# Designing a minibinder against a bacterial SpoIIAA-like protein

The target is a bacterial SpoIIAA-like protein.

Target sequence: MIEFMKESSAGIVGLHVTGMLHESDYAEFLPKLEELFREHGTLRVLFYADSDFRGWDMSAAWQDASLGFRHAADFERLALVGAPDWVVWCVRLSAFLFKGEVRVFSAEELQDAWHWLRG

Starting binder: SKLEKLIKELVKAFAKLLEDEKEYKEFAKALLKLFKEAKKDPKARNPLMYILIAIYKKVEYIEEKEGEELSEEEKEIAKEVKKKVKEYLKALQ

This is the structural model for those sequences.
Amino acid sequence: MIEFMKESSAGIVGLHVTGMLHESDYAEFLPKLEELFREHGTLRVLFYADSDFRGWDMSAAWQDASLGFRHAADFERLALVGAPDWVVWCVRLSAFLFKGEVRVFSAEELQDAWHWLRG
Amino acid sequence: SKLEKLIKELVKAFAKLLEDEKEYKEFAKALLKLFKEAKKDPKARNPLMYILIAIYKKVEYIEEKEGEELSEEEKEIAKEVKKKVKEYLKALQ
């Protein structure tokens, strides 16, 4: 499941991810995120991986990778919160393309991540 | 963990390949090592699948943005990477 976090505002977007991600999660989520990119040009994004987050199925993985490369120049800051190490390395595979900044936070550092995105 | 180490090695080998097409053999070797681990460990399947897709999309991105500037050697390596990635994705299904 992908849910927008209530702490989101304007071009600062929090995403809480739980369980295994499927294409249906992206079908609901992507139109809303694409509108935010249109409205603000670039986004500062918090990816909060819940303790029960298990990754992507095949179709969800294609949607996620497509989103990342479609907006490679449009991510100003990305905070990875509570993410497993393999997720961090997969994101860093993409990040050397991106002009924005990626930071990694533990689950306990969620508020530090929000402060970094708002600063 | 062994999985995380193999992913790290693959990402580094891919980064080197993006700078020098001669690095293809080391990339292919790192990919095979990770694939063999994924066959032994169900927990490795999702990470491998995701990174394979990310590599494929990265190559597509390069082809889209730099296609006319790529040498014939670079174009051939892009085709080989995409072909190898598709082979491994089919093997995971």
């Amino acid at each position: 499941m992908i849910e927008f976090m209530k702490e989101s505002s304007a071009g600062i977007v929090g995403l809480h991810v739980t369980g295994m991600l499927h294409e249906s999660d992206y079908a609901e989520f992507l139109p809303k995120l694409e509108e935010l990119f249109r409205e603000h040009g670039t986004l500062r994004v918090l990816f909060y991986a819940d303790s029960d987050f298990r990754g992507w199925d095949m179709s969800a993985a294609w949607q996620d990778a497509s989103l990342g490369f479609r907006h490679a120049a449009d991510f100003e800051r990305l905070a990875l919160v509570g993410a497993p190490d393999w997720v961090v390395w997969c994101v860093r595979l993409s990040a050397f393309l991106f002009k924005g900044e990626v930071r990694v936070f533990s689950a306990e550092e969620l508020q530090d991540a929000w402060h970094w995105l708002r600063g | 963990s062994k999985l995380e180490k193999l992913i790290k090695e693959l990402v580094k080998a891919f980064a080197k390949l993006l700078e020098d097409e001669k690095e293809y053999k080391e990339f292919a070797k790192a990919l095979l090592k990770l694939f063999k681990e994924a066959k032994k460990d169900p927990k490795a399947r999702n990470p491998l699948m995701y990174i394979l897709i990310a590599i494929y999309k990265k190559v597509e991105y390069i082809e889209e943005k730099e296609g006319e500037e790529l040498s014939e050697e670079e174009k051939e390596i892009a085709k080989e990477v995409k072909k190898k990635v598709k082979e491994y994705l089919k093997a995971l299904q």

All structures and binding effects described here are predicted by computation, not measured.

## 1. p.Leu18Phe/p.Pro47Ala/p.Lys58Arg

For the p.Leu18Phe/p.Pro47Ala/p.Lys58Arg variant, predicted affinity stays about level with the starting design, which remains the running best. Ala47 still meets target Trp86, and Arg58 lies against target Phe69 and Leu97 as lysine did, one long cationic chain replacing another. Position 18 makes no steady target contact with either side chain.

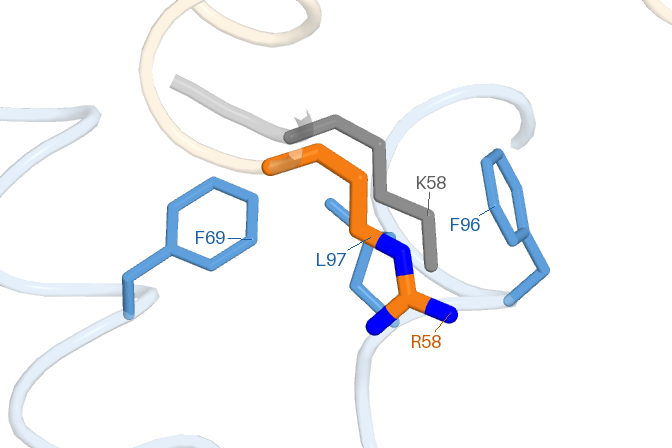
Binder p.Lys58Arg near target Phe69, Phe96 and Leu97, with the old side chain gray, the new one orange and target residues blue. Dashes in these pictures mark polar contacts in a single prediction; the text goes by what most predictions agree on, which may be fewer bonds.

## 2. p.Lys8Gln/p.Asn46Tyr/p.Tyr50Phe

Next to the running best, p.Lys8Gln/p.Asn46Tyr/p.Tyr50Phe is predicted to bind worse. Gln8 stays on target Trp89, while Tyr46 moves the hydrogen bond at that position from the backbone of target Trp56 to that of Arg54. Phe50 lacks the hydroxyl that bonded to target Asp64, a plausible cost, though not one isolated here.

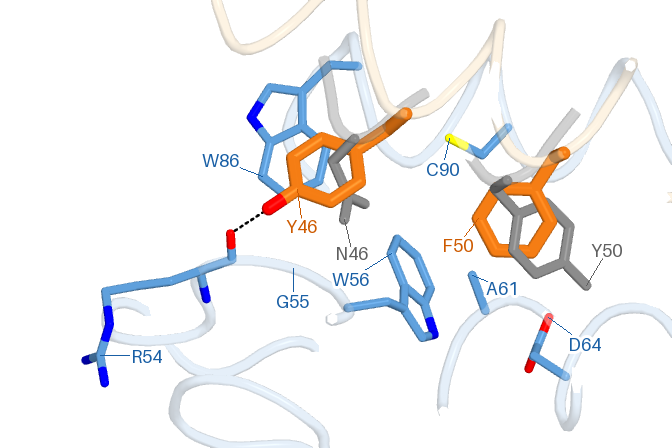
Binder p.Tyr50Phe/p.Asn46Tyr near target Arg54, Trp56, Asp64 and Trp86, with the old binder overlaid on the new pose.

## 3. p.Ile53Val

With p.Ile53Val, the modelled interaction is essentially undisturbed, and the running best stands. Valine, one carbon shorter, covers the same target residues from helix 3, Ala61 and Trp62.

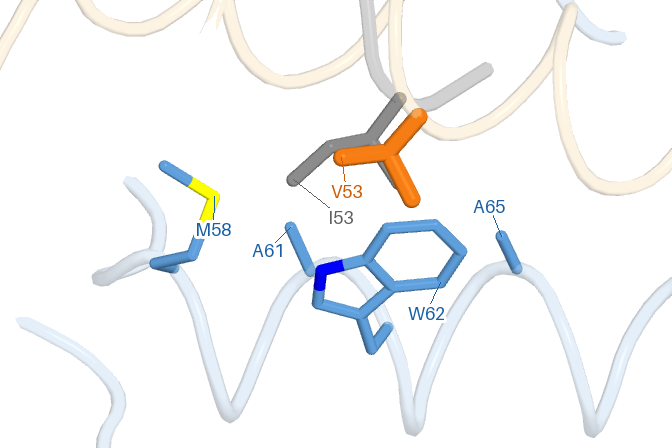
Binder p.Ile53Val beside target Ala61 and Trp62.

## 4. p.Met49Ile/p.Lys58Ser/p.Tyr61Phe

Here is how p.Met49Ile/p.Lys58Ser/p.Tyr61Phe fares: it is predicted to bind better and becomes the running best. All three substitutions sit in helix 3. Ile49 keeps target Met58 but gives up Trp56 and Asp57. Ser58 only grazes the hydrophobic patch where lysine lay, and Phe61 extends from target Phe69 to Ala72 and Leu97. Binder Ile51 and Ile55 also gain target Leu93. Removing a bulky, charged group may let the helix settle closer.

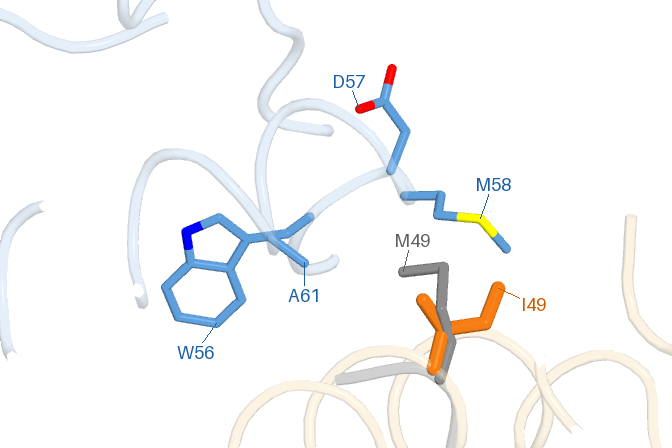
Binder p.Met49Ile near target Trp56, Asp57 and Met58.

## 5. p.Glu4Lys/p.Phe14Asp/p.Pro47Ile

For p.Glu4Lys/p.Phe14Asp/p.Pro47Ile, predicted affinity falls steeply. No reliable pose emerges, so the new contacts are unknown. Previously, Glu4 sat by target Asp85, Phe14 on Leu93 and Pro47 on Trp86. A carboxylate in place of a ring facing leucine is one likely liability.

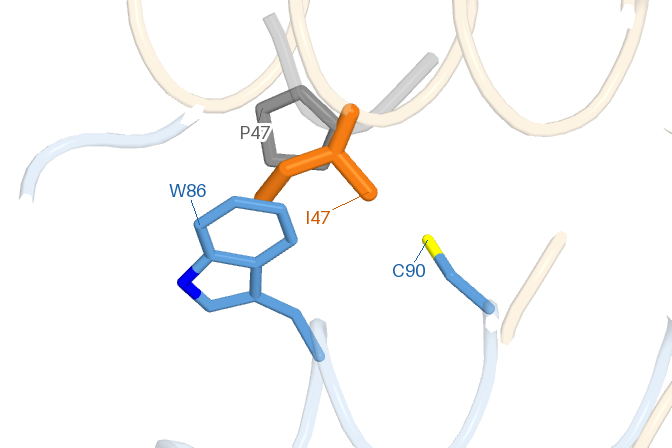
Binder p.Pro47Ile near target Trp86 and Cys90.

## 6. p.Ile53Val

Next to the current running best, p.Ile53Val is predicted to bind better, and it is carried forward. Valine again touches target Ala61 and Trp62. Binder Leu89 gains Trp62, while binder Asn46 loses its bond to the target Trp56 backbone. Since this substitution was neutral earlier, its benefit seems to depend on the remodelled helix around it.

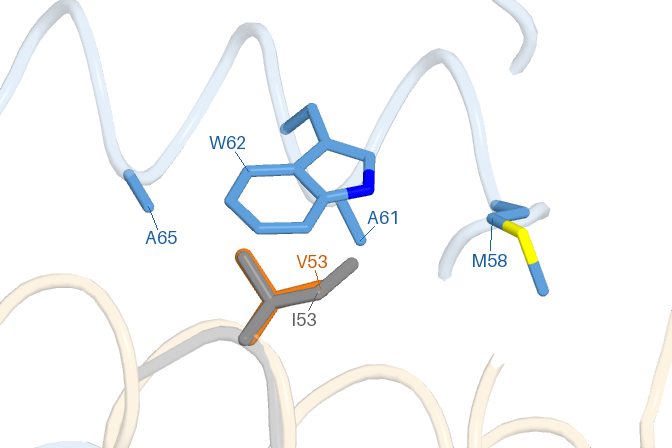
Binder p.Ile53Val among target Met58, Ala61, Trp62 and Ala65.

## 7. p.Ser58Lys

Due to p.Ser58Lys, the modelled interaction is badly undermined. Lysine returns to target Phe69 and Leu97, but helix 1 loses contacts with target Asp85, Trp86 and Trp89. This isolated reversal supports serine's part in the earlier gain. A long chain here may prop the binder away, gaining local contact at the expense of the wider fit.

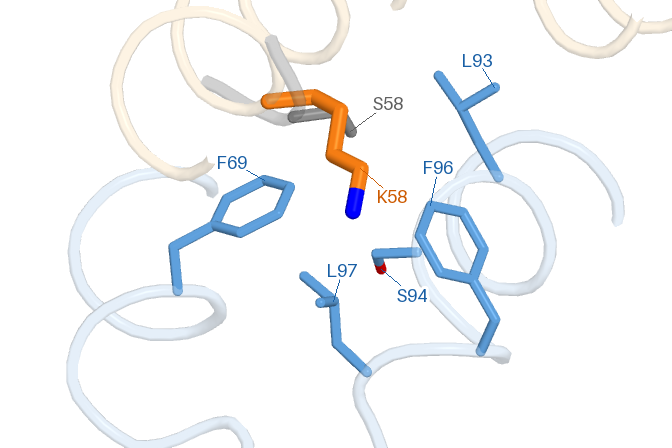
Binder p.Ser58Lys near target Phe69, Leu93 and Leu97.

## 8. p.Glu4Asp/p.Ile51Pro/p.Tyr56Phe

The result for p.Glu4Asp/p.Ile51Pro/p.Tyr56Phe is much weaker predicted binding. The shorter Asp4 leaves target Asp85 and only brushes Trp86, while Phe56 retains target Trp62. Pro51 keeps target Cys90 and trades Leu93 for Trp86. Proline cannot donate a backbone hydrogen bond, so it may distort helix 3, the main binding element.

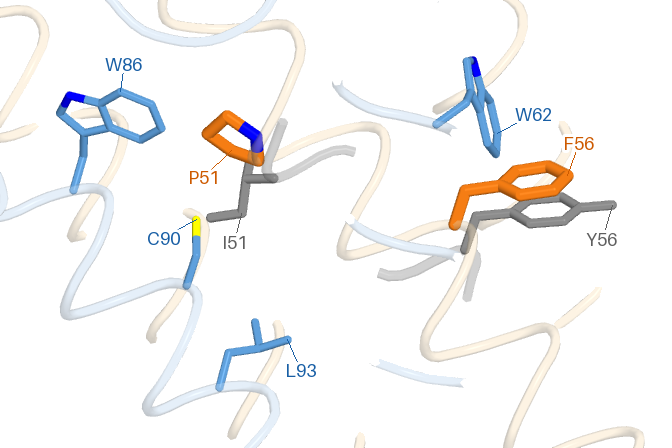
Binder p.Ile51Pro/p.Tyr56Phe near target Trp62, Trp86, Cys90 and Leu93.

## 9. p.Leu18Asp/p.Ile51Ala/p.Phe61Trp

For p.Leu18Asp/p.Ile51Ala/p.Phe61Trp, computed affinity drops far below the running best. Leu18 had come to rest on target Phe96, which aspartate hardly reaches and chemically suits poorly. Ala51 withdraws from target Leu93 and scarcely meets Cys90, and the larger Trp61 loses target Ala72. With several hydrophobic contacts thinning together, no single cause stands out.

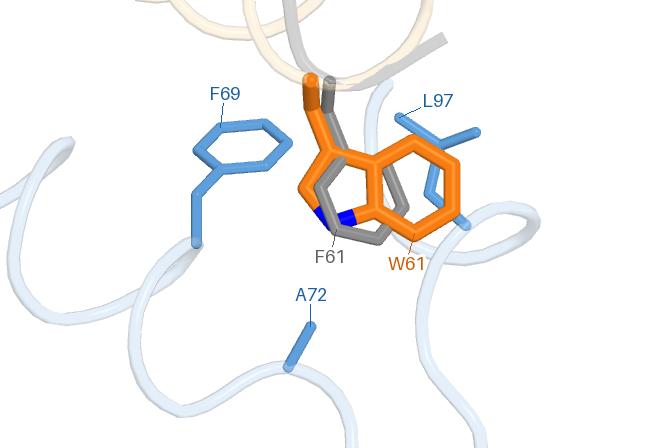
Binder p.Phe61Trp beside target Phe69, Ala72 and Leu97.

## 10. p.Ile51Ala/p.Ser58Gln/p.Phe61Tyr

Next to the running best, p.Ile51Ala/p.Ser58Gln/p.Phe61Tyr is expected to bind far worse. Ala51 only skims target Cys90 and Leu93. Gln58 presses against target Phe69, Phe96 and Leu97, while Tyr61 loses target Ala72 and binder Ile62 loses Leu97. As with lysine, a longer polar chain at 58 may crowd this greasy patch.

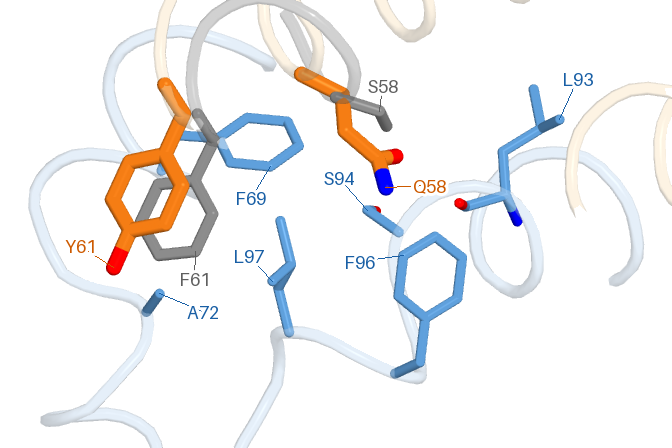
Binder p.Ser58Gln/p.Phe61Tyr near target Phe69, Ala72, Phe96 and Leu97.

## 11. p.Glu4Trp/p.Lys8Ala/p.Pro47Lys

Due to p.Glu4Trp/p.Lys8Ala/p.Pro47Lys, the predicted interaction is greatly weakened. Trp4 and Ala8 make no lasting contact where their predecessors met target Asp85 and Trp89, and Lys47 puts a charged chain beside target Trp86. Binder Ile7 and Val11 also lose these tryptophans, suggesting that the start of helix 1 disengages.

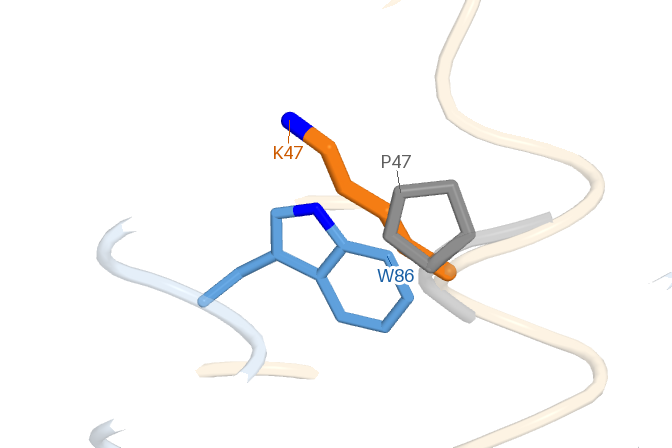
Binder p.Pro47Lys beside target Trp86.

## 12. p.Ile7Leu/p.Glu26Lys/p.Asn46Val

With p.Ile7Leu/p.Glu26Lys/p.Asn46Val, the prediction is for tighter binding, making this the running best. Leu7 keeps target Trp86, and position 26 in helix 2 has no steady target contact before or after. Asn46 had been touching target Met20, whereas Val46 sits against Gly55 and Trp86. A compact nonpolar group should suit that indole, though the credit belongs to the set.

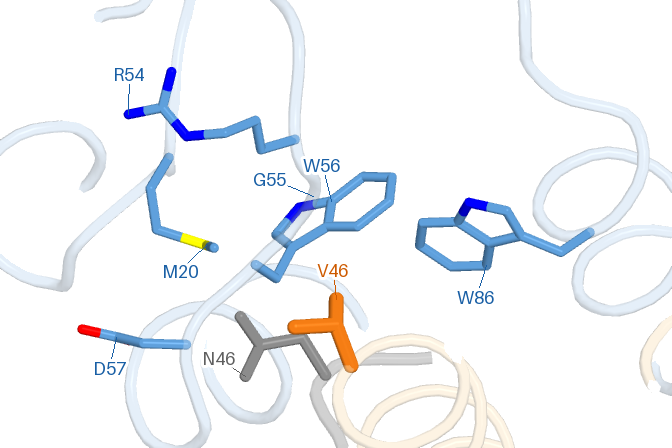
Binder p.Asn46Val near target Met20, Gly55 and Trp86.

## 13. p.Tyr50Phe/p.Tyr56Trp/p.Leu89Phe

For p.Tyr50Phe/p.Tyr56Trp/p.Leu89Phe, predicted affinity falls sharply. The pose shifts, and Phe50 loses the hydrogen bond to target Asp64 along with contact to target Trp56, Ala61 and Trp86. The binder's new Trp56 leaves target Trp62, and Phe89 leaves target Met58. Both variants lacking the Tyr50 hydroxyl fare poorly, which suggests an anchoring role, although each carries other substitutions.

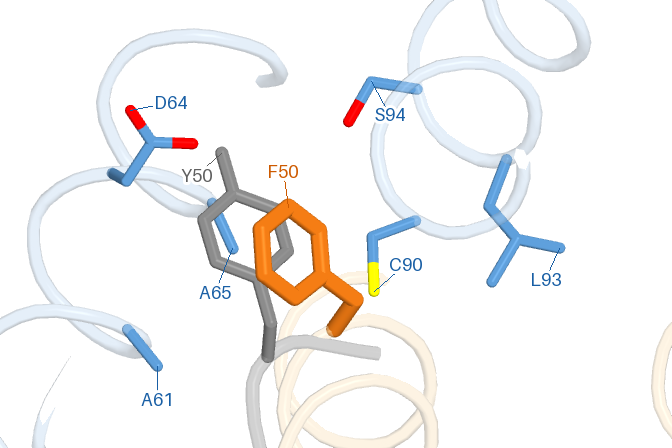
Binder p.Tyr50Phe near target Asp64, Ala65 and Cys90, with the old binder overlaid on the new pose.

## 14. p.Ile51Ala

Next to the running best, p.Ile51Ala is predicted to bind about equally well, and isoleucine is retained. Alanine gives up most of the packing on target Cys90 and Leu93, apparently at little cost. The earlier losses involving Ala51 may therefore stem from its companion substitutions, though the background has since changed.

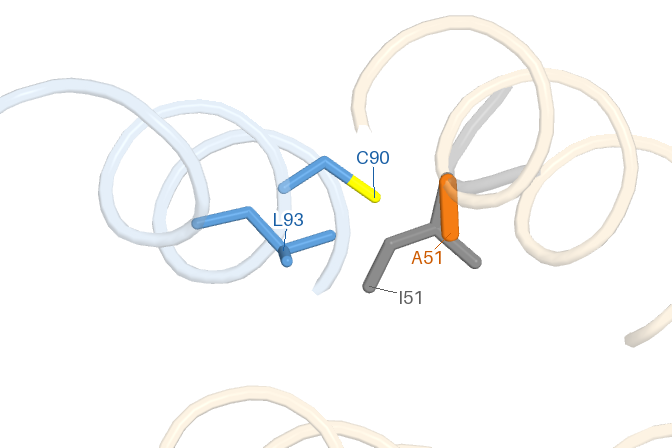
Binder p.Ile51Ala beside target Cys90 and Leu93.

## 15. p.Glu4Ile

Due to p.Glu4Ile, the modelled interaction is undermined. In the running best, Glu4 lies near the like-charged target Asp85 but also rests against target Trp89 and hydrogen-bonds to it. Isoleucine touches Asp85 and Trp86 and loses Trp89. That hold on the indole appears to be worth more than relief from the charge repulsion.

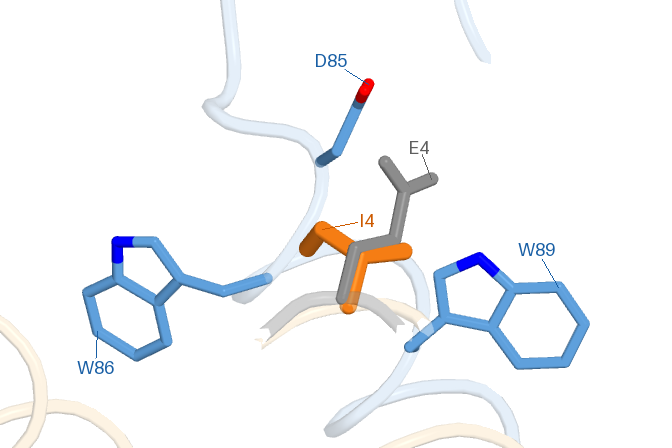
Binder p.Glu4Ile near target Asp85, Trp86 and Trp89.

## 16. p.Val11Trp/p.Leu18Phe/p.Ser58Glu

As for p.Val11Trp/p.Leu18Phe/p.Ser58Glu, it is predicted to bind far worse. The model finds no trustworthy pose, so any explanation is tentative. Tryptophan may overfill the space Val11 occupied against target Trp89 and Leu93, and Glu58 would bring length and charge to the Phe69 patch. Phe18 enlarges the side chain that met target Phe96.

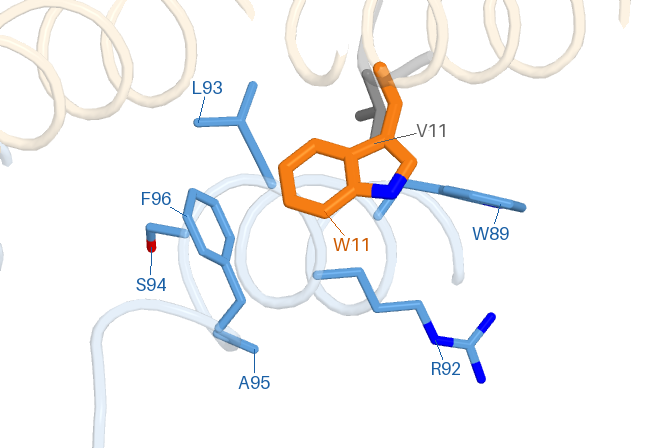
Binder p.Val11Trp near target Trp89, Leu93 and Phe96, with the variant overlaid on the earlier design's pose.

## 17. p.Leu89Trp

For p.Leu89Trp, predicted affinity falls. The new indole in helix 4 meets target Met58 and Trp62 just as leucine did, and binder Lys57 even gains a hydrogen bond to target Ser66. The contacts do not explain the loss.

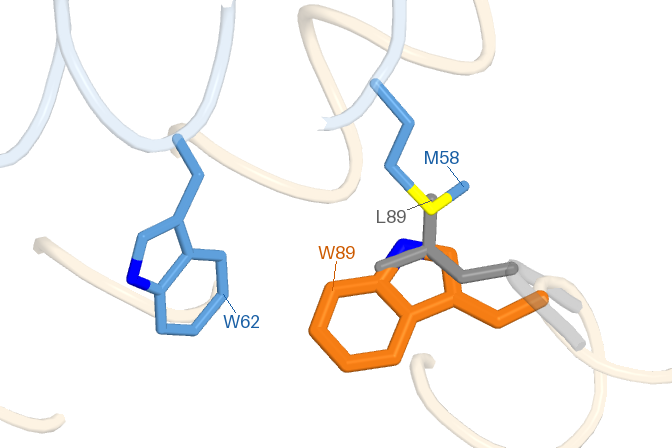
Binder p.Leu89Trp beside target Met58 and Trp62.

## 18. p.Tyr24Ala/p.Ala54Ile/p.Phe61Tyr

Next to the running best, p.Tyr24Ala/p.Ala54Ile/p.Phe61Tyr is predicted to bind much worse. Position 24 has no steady target contact either way, Ile54 only grazes the target around Phe69, much as alanine did, and Tyr61 keeps target Phe69, Ala72 and Leu97. Farther off, binder Glu4 and Leu7 lose target Asp85 and Trp86. Altered packing may displace helix 1, but the cause is unresolved.

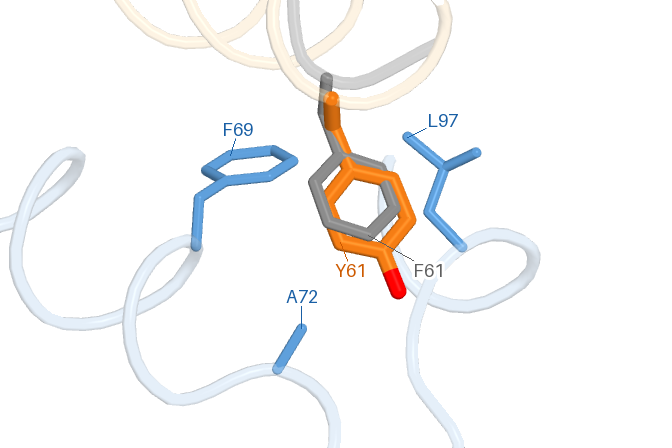
Binder p.Phe61Tyr beside target Phe69, Ala72 and Leu97.

## The final design

The best design is variant 12, carrying p.Ile7Leu/p.Glu26Lys/p.Asn46Val/p.Met49Ile/p.Ile53Val/p.Lys58Ser/p.Tyr61Phe. It is predicted to bind far better than the start, with a confidently modelled interface.

Final sequence: SKLEKLLKELVKAFAKLLEDEKEYKKFAKALLKLFKEAKKDPKARVPLIYILVAIYKSVEFIEEKEGEELSEEEKEIAKEVKKKVKEYLKALQ

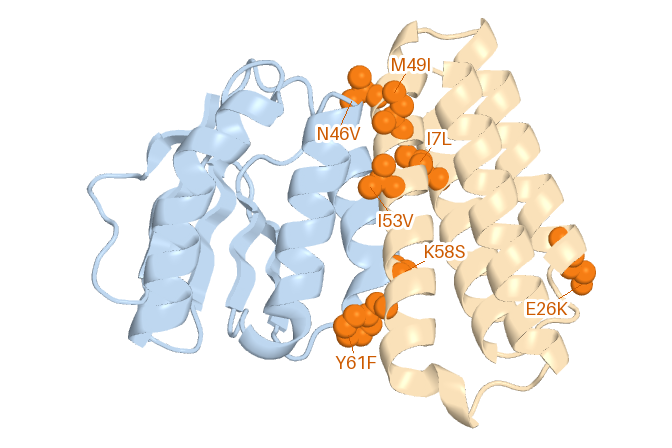
The final complex, with the target pale blue, the binder pale orange and side chains differing from the start as orange spheres.

## What this target wants

The predictions favor a close hydrophobic fit along binder helix 3. This means compact nonpolar side chains at 46 and 47 against target Trp86, Ile49 on Met58, Val53 on Ala61 and Trp62, and Phe61 on Phe69, Ala72 and Leu97. Tyr50 supplies both a ring and a hydrogen bond to target Asp64. A small residue at 58 has direct support from the lysine reversal, while 51 tolerates alanine.

Helix 1 covers target Trp86, Trp89, Leu93 and Phe96 with Leu7, Lys8, Val11, Phe14 and Leu18, and Glu4 is favored despite neighboring Asp85. Binder Tyr56, Lys57 and Leu89 gather around target Trp62.

The predictions argue against lysine at 58, isoleucine at 4 and tryptophan at 89, each tested alone. Combined substitutions also caution against losing the Tyr50 hydroxyl, placing proline at 51, adding charges opposite hydrophobic patches and enlarging positions 11, 54 or 61.